Biochemist: Which surface of the target, a HutD family protein from Pseudomonadota, does this 64-residue minibinder cover?

Target: MARLYRNSDHRRMPWKNGGGETVEVVVHPEGAGLADFGWRVSMATVASDGPFSVFPGIDRTLAVLSGDGMALSIEALGEQLLKPETTPLAFPADAPTTARLTGGPITDLNVMTRRGVFQHTLVHHVATGSEALPASPGERLLLALAPLGVSTAEGLVGLQPLDALVLDGGETAEVLPVGEQAAFYLVEISPA

Starting binder: SSRSEKVKEAKRRLRRKVEQLEKVLPELSPQMSPKEAKIFKKRLLKNIKKDEEEVEKLAEEESN

The two are predicted to dock like this:
Amino acid sequence: MARLYRNSDHRRMPWKNGGGETVEVVVHPEGAGLADFGWRVSMATVASDGPFSVFPGIDRTLAVLSGDGMALSIEALGEQLLKPETTPLAFPADAPTTARLTGGPITDLNVMTRRGVFQHTLVHHVATGSEALPASPGERLLLALAPLGVSTAEGLVGLQPLDALVLDGGETAEVLPVGEQAAFYLVEISPA
Amino acid sequence: SSRSEKVKEAKRRLRRKVEQLEKVLPELSPQMSPKEAKIFKKRLLKNIKKDEEEVEKLAEEESN
């Protein structure tokens, strides 16, 4: 059964240092904390340069949703420049990483999975008409970036920007843009 | 049988989607121009028509 997560209901966690805010979209299992989640999807506002938290045993994929960009210095991988048009970047969340903003604040999307237990993909989609999402064995999270409808076997739901819909493994869906096109991110989670 | 159960389930899903059409349109209205609302409603109705055709197909197969 598809599960709906409205943007207005996401758990918001301002950082203690004032340099940003994290918004938790979904965590598995439900109610898991930062030390014991299996997988987690979050958004963050990064308003200042600085280090990322280290998450032992976690693989991460990061995409910039808005802003001018962010340069990540990742141990053993070097500097990686991310902008809204950049393909999402996968890297170990336990590699020491620092961020330098190339302009003003940015917002990003984070997908994290516990290494060896789960794996994930993060793909940007642009639907220019109705778009079918074929069945897949893994759970998928659709994060709307524009107003759109989603038709599933269970029913029909409307998504505003930054609402999320989680589809069970084996579900099909059809994305129905409100405008000429609708962008969304599609996260797929599967066992490792 | 499982075919009869599939027809019943398809009819139930169709009814639910028709009812949800009336909820989804106002929910998304603040994001729509009048032109967009007309186009989006057409997309919704086309999606519902696919379900209608599936129900008709399943019901025809059941009767054969």
């Amino acid at each position: 059964m598809a599960r709906l997560y409205r943007n207005s209901d996401h758990r918001r966690m301002p950082w203690k240092n004032g340099g940003g805010e994290t918004v938790e979209v979904v965590v598995h299992p439900e109610g898991a904390g930062l030390a014991d989640f299996g997988w987690r999807v979050s958004m963050a506002t990064v308003a200042s340069d600085g280090p990322f938290s280290v998450f032992p045993g976690i693989d991460r994929t990061l995409a910039v949703l808005s802003g001018d960009g962010m340069a990540l210095s990742i141990e053993a991988l070097g500097e990686q420049l991310l902008k809204p048009e950049t393909t999402p970047l996968a890297f170990p969340a336990d590699a020491p990483t620092t961020a330098r903003l190339t302009g003003g604040p940015i917002t990003d999307l984070n997908v994290m999975t516990r290494r060896g237990v789960f794996q994930h993909t993060l793909v940007h989609h642009v639907a220019t008409g109705s778009e079918a999402l074929p069945a897949s064995p893994g759970e998928r999270l659709l994060l709307a970036l524009a107003p759109l409808g989603v038709s599933t076997a269970e029913g029909l739901v409307g998504l505003q920007p930054l609402d999320a819909l989680v589809l069970d493994g084996g579900e099909t869906a059809e994305v129905l843009p409100v405008g000429e096109q609708a962008a969304f991110y599609l996260v797929e989670i599967s066992p490792a | 049988s499982s075919r009869s159960e599939k027809v019943k389930e398809a009819k139930r899903r169709l009814r639910r989607k028709v009812e949800q059409l009336e909820k989804v349109l106002p929910e998304l209205s603040p994001q729509m121009s009048p032109k967009e609302a007309k186009i989006f409603k057409k997309r919704l109705l086309k999606n519902i028509k696919k379900d209608e055709e599936e129900v008709e197909k399943l019901a025809e197969e059941e009767s054969n």

Structural biologist: Its two helices lie across strands and adjoining loops, mainly target residues 147–160 and 174–179. All structures and binding effects here are inferred by computation rather than measured.

Biochemist: Is the binder's Arg13Asn variant expected to bind worse?

Structural biologist: No, it is predicted to bind better, and becomes the best design so far. In helix 1, arginine rests against target Ala153, whereas the shorter, neutral asparagine meets Glu154. Elsewhere, binder Lys35 gains a salt bridge to target Glu180 and binder Leu28 leaves target Gly158, so the benefit may be indirect.

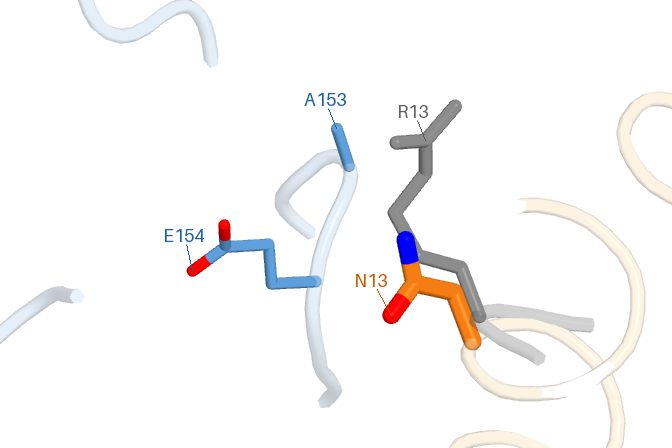
Arg13Asn beside target Ala153 and Glu154, with the old side chain gray, the new one orange and target residues blue. These views use one predicted model apiece and draw its polar contacts as dashes; the discussion ignores those that don't recur across predictions.

Biochemist: If we introduce Glu62Leu, should we expect improvement?

Structural biologist: No, expect no meaningful change. Neither side chain keeps contact with the target from this end of helix 2, and Glu62 stays.

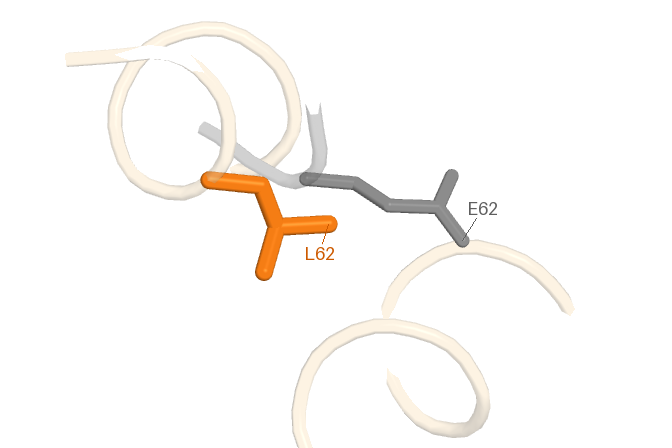
Glu62Leu, with no target residue close enough to draw.

Biochemist: How does Glu9Ile compare with the best design so far?

Structural biologist: Its predicted affinity matches closely. Isoleucine removes a helix 1 negative charge near target Glu154, but makes no lasting contact, and binder Lys35 loses its salt bridge. Those effects may cancel; Glu9 stays.

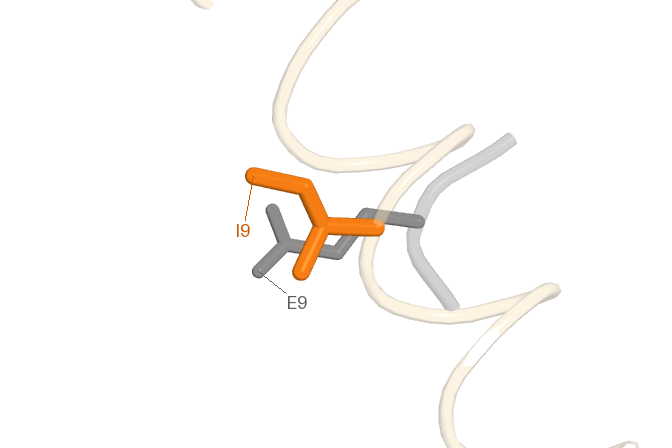
Glu9Ile, with no target residue within drawing distance.

Biochemist: Does Phe40Tyr improve predicted affinity?

Structural biologist: No, predicted affinity drops sharply. From helix 2, phenylalanine nestles among target Gly149, Leu176, Pro177 and Val178. With tyrosine, the binder cannot be placed reliably, perhaps because burying a hydroxyl in this nonpolar patch is costly.

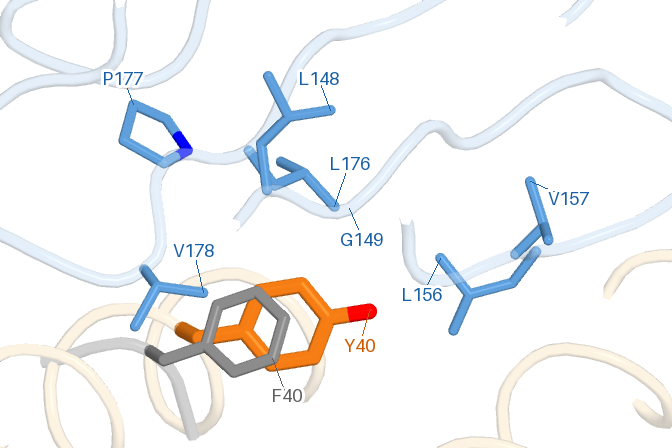
Phe40Tyr overlaid on the earlier pose, near target Gly149, Leu176, Pro177 and Val178.

Biochemist: If the best design so far acquires Arg43Lys, which way does binding move?

Structural biologist: Steeply downward, the prediction says. This helix 2 arginine lies against target Pro177 and hydrogen-bonds to the backbone there and at Gly179. Lysine keeps the charge but yields no dependable complex, suggesting that arginine's branched hydrogen-bond donor group matters.

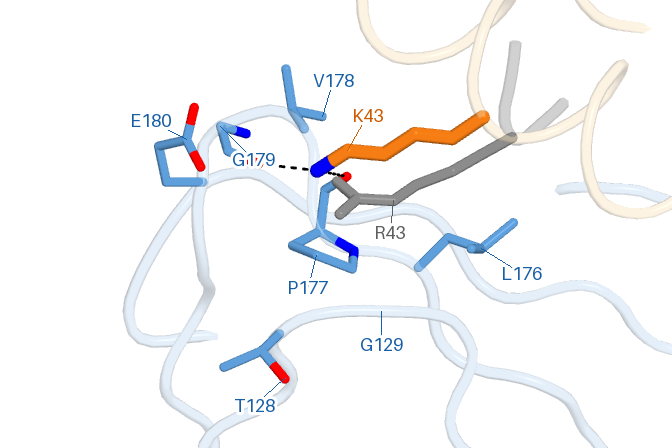
Arg43Lys near target Pro177, Val178 and Gly179.

Biochemist: Is Leu28Asp/Leu44Glu expected to bind worse?

Structural biologist: Yes, far worse in the prediction. Leu28 in helix 1 touches target Gln160 and Val178, while Leu44 in helix 2 touches target Leu156. The variant's placement is uncertain. Burying carboxylates is probably unfavorable, but this round cannot apportion the blame.

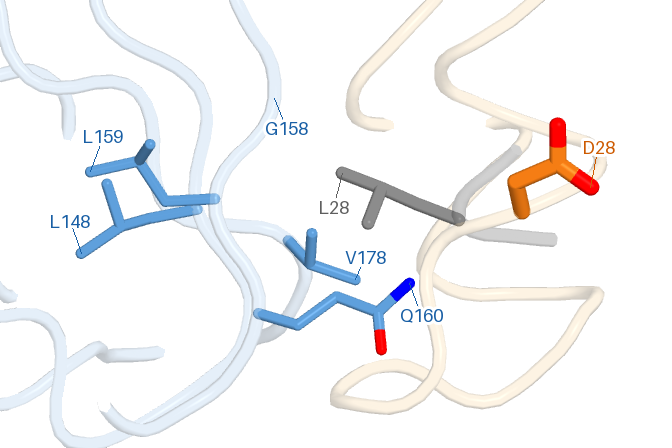
Leu28Asp overlaid on the earlier pose, near target Gly158, Gln160 and Val178.

Biochemist: Should we expect Glu36Ser to improve the binder?

Structural biologist: No, expect a large decline. Glutamate in helix 2 leans on target Gly179; with serine, no convincing arrangement emerges. That modest contact does not explain so large a loss.

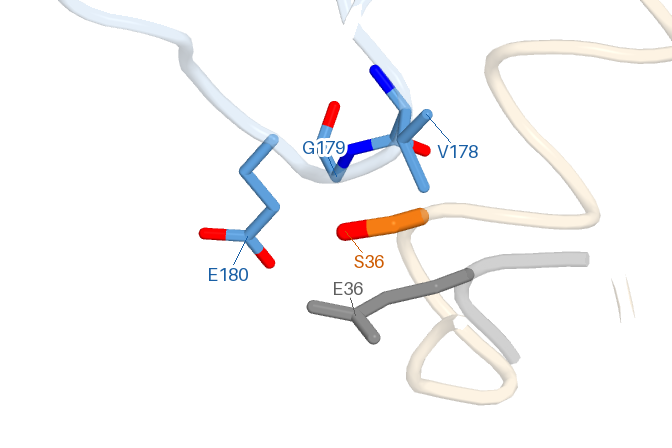
Glu36Ser overlaid on the earlier pose, near target Val178, Gly179 and Glu180.

Biochemist: How does Asn13Glu compare in predicted affinity?

Structural biologist: It falls far short. Asparagine sits against target Glu154, while glutamate leaves the binder's position unresolved. Both arginine and asparagine are accommodated here, so repulsion between negative charges is a plausible cause.

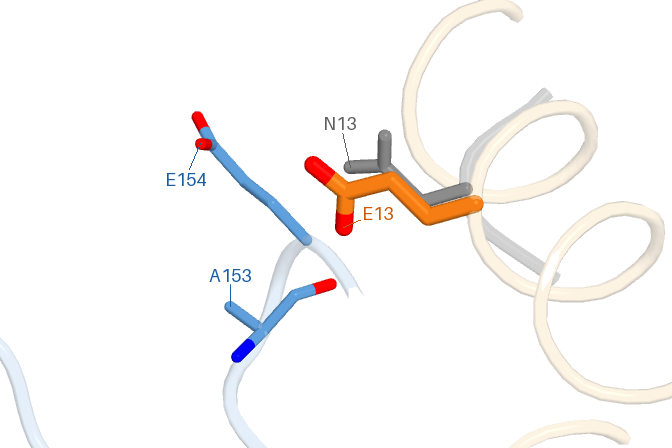
Asn13Glu overlaid on the earlier pose, near target Ala153 and Glu154.

Biochemist: Does Glu36Gln/Phe40Tyr improve modelled affinity?

Structural biologist: No, modelled affinity drops greatly. The original residues cover target Gly179 and the nonpolar patch beside it; their replacements have no trustworthy contacts. Phe40Tyr is already damaging alone, so glutamine's effect remains unknown.

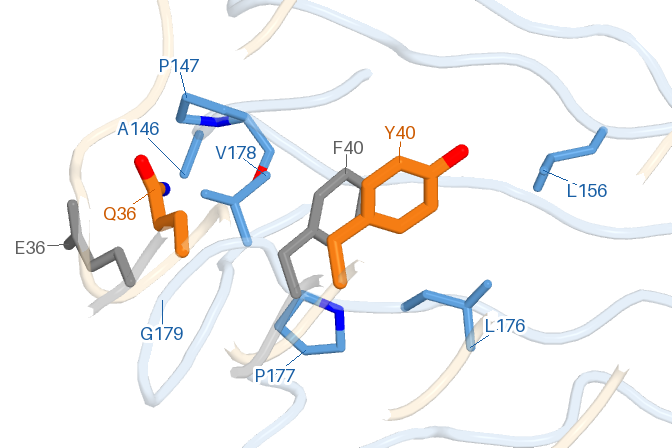
Glu36Gln/Phe40Tyr overlaid on the earlier pose, near target Leu176, Pro177, Val178 and Gly179.

Biochemist: Which way would binding move with Asn47Asp?

Structural biologist: Far downward, by prediction. This helix 2 asparagine hydrogen-bonds to target Ser151 and Glu174 and touches Leu176. Aspartate gives no reliable fit, probably because it replaces a hydrogen-bond donor with a negative charge facing Glu174.

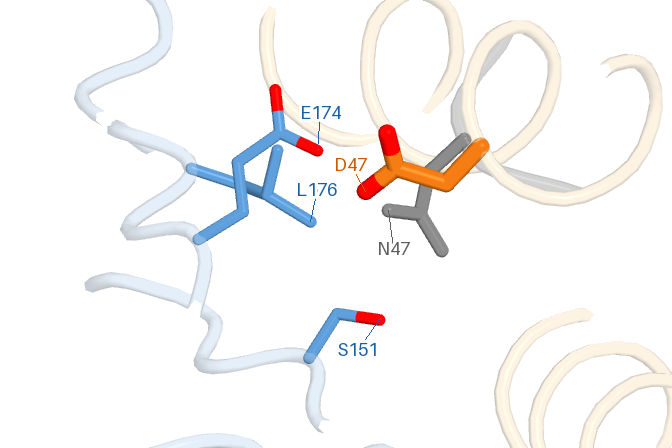
Asn47Asp overlaid on the earlier pose, near target Ser151, Glu174 and Leu176.

Biochemist: Is Arg43Trp expected to bind worse?

Structural biologist: Yes, much worse binding is predicted. Arginine's bonds to the target backbone at Pro177 and Gly179 give way to an uncertain complex. Apparently neither a bulky ring nor lysine's charge replaces that bonding geometry.

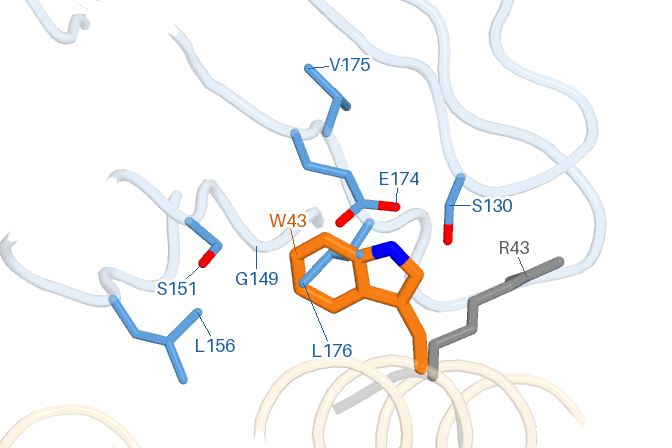
Arg43Trp near target Ser151, Leu156, Glu174 and Leu176.

Biochemist: If we introduce Lys17His, should the binder improve?

Structural biologist: No, expect a steep decline. From helix 1, lysine hydrogen-bonds to target Ser151 and the Thr152 backbone while lying along Gly155. The histidine variant cannot be positioned with confidence; its shorter, mostly neutral side chain may not reach those partners.

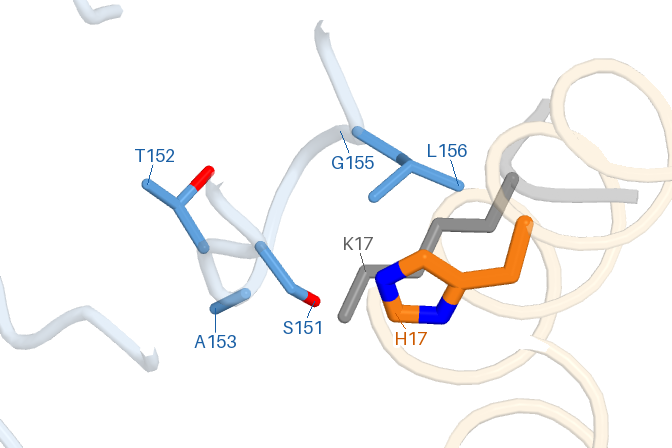
Lys17His overlaid on the earlier pose, near target Ser151, Thr152 and Gly155.

Biochemist: How does Glu27Asp/Gln31Tyr compare with the best design so far, which still carries only Arg13Asn?

Structural biologist: It outperforms that design in predicted affinity, and both mutations carry forward. Position 27 in helix 1 trades a salt bridge with target Arg6 for a hydrogen bond from its own backbone to target Gln160. In the binder's loop, glutamine's hydrogen bond to Gln160 gives way to tyrosine resting against target Pro147, Gln160 and Pro161. Binder Leu28 also regains target Gly158, while binder Lys35 loses its salt bridge. Aromatic rings suit proline surfaces, which may help, but neither mutation is tested alone.

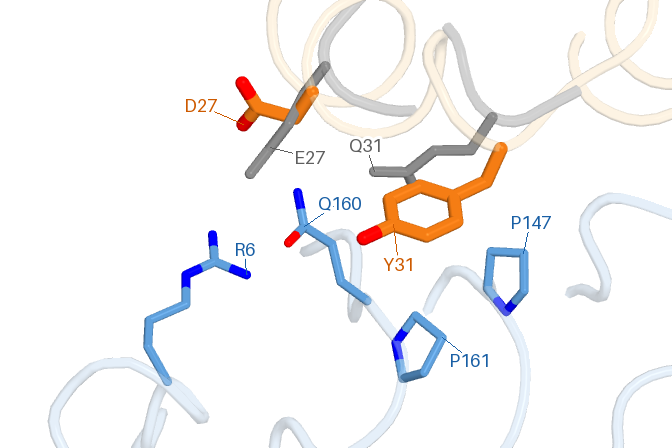
Glu27Asp/Gln31Tyr near target Arg6, Pro147, Gln160 and Pro161.

Biochemist: Does Lys49Glu improve computed affinity?

Structural biologist: No, computed affinity holds steady. Neither residue engages the target consistently from this helix 2 position, which may be why reversing the charge matters little. Lys49 stays.

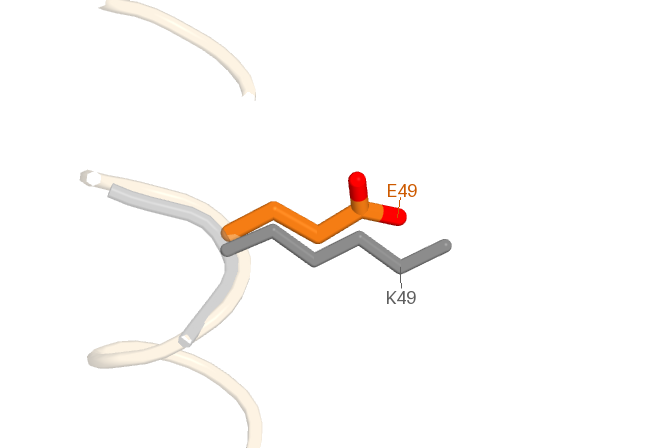
Lys49Glu, with no target residue near enough to show.

Biochemist: Suppose the binder acquires Leu28Gln. Where does binding go?

Structural biologist: Sharply downward in the prediction. Leucine now lies against target Gly158 and Gln160, and glutamine leaves the binding mode in doubt. Together with the earlier aspartate round, this suggests a need for a nonpolar side chain.

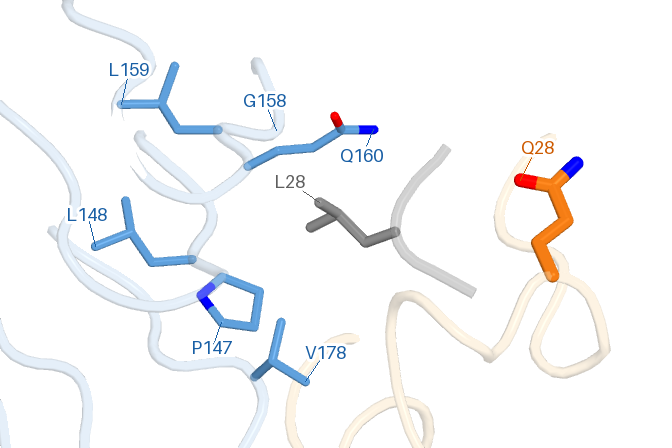
Leu28Gln overlaid on the earlier pose, near target Gly158, Leu159 and Gln160.

Biochemist: Is Pro26Glu expected to bind worse?

Structural biologist: No, better binding is predicted, and the mutation is kept. Neither residue has a persistent target contact, so contacts do not explain the gain. Replacing proline restores a backbone hydrogen-bond donor and might steady helix 1 beside binder Asp27 and Leu28.

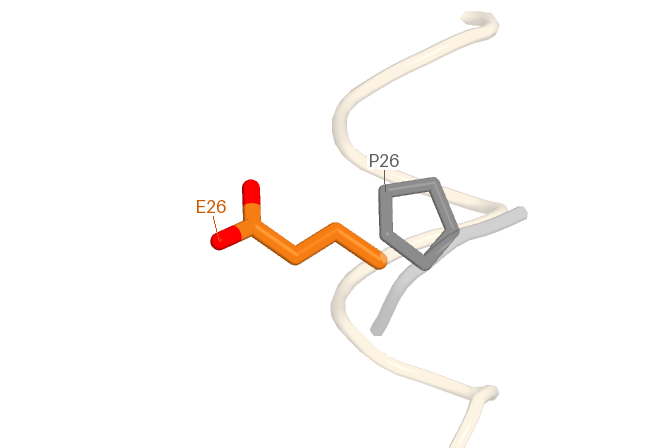
Pro26Glu, with no target residue close enough to appear.

Biochemist: Which design is best overall?

Structural biologist: Arg13Asn/Pro26Glu/Glu27Asp/Gln31Tyr, predicted to bind far better than the start. Its interface is modelled confidently, and there binder Asp27 also forms a salt bridge with target Arg6.

Final binder: SSRSEKVKEAKRNLRRKVEQLEKVLEDLSPYMSPKEAKIFKKRLLKNIKKDEEEVEKLAEEESN

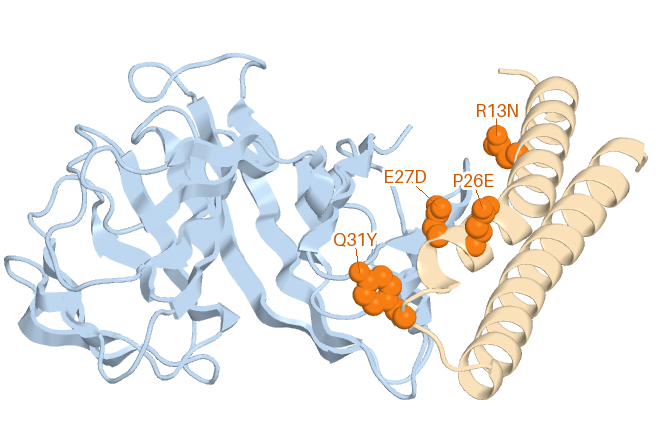
The whole final complex, with the target pale blue, the binder pale orange and side chains that differ from the start as orange spheres.

Biochemist: What does this target want from a binder?

Structural biologist: The predictions favor nonpolar packing bordered by precise hydrogen bonds. On the binder, that means a nonpolar ring at Phe40 and an aliphatic side chain at Leu28, with Lys17 reaching target Ser151 and Thr152, Arg43 bonding to the target backbone, and Asn47 offering an amide to target Ser151 and Glu174. Binder Val24 and Leu44 cover target Leu156, though neither is probed alone.

They also favor neutral Asn13, the Asp27 and Tyr31 pair, glutamate over proline at 26, and glutamate over serine at 36. They disfavor acids at binder positions 13 and 47, which face target glutamates, polar groups at 28 and 40, histidine at 17, and lysine or tryptophan at 43.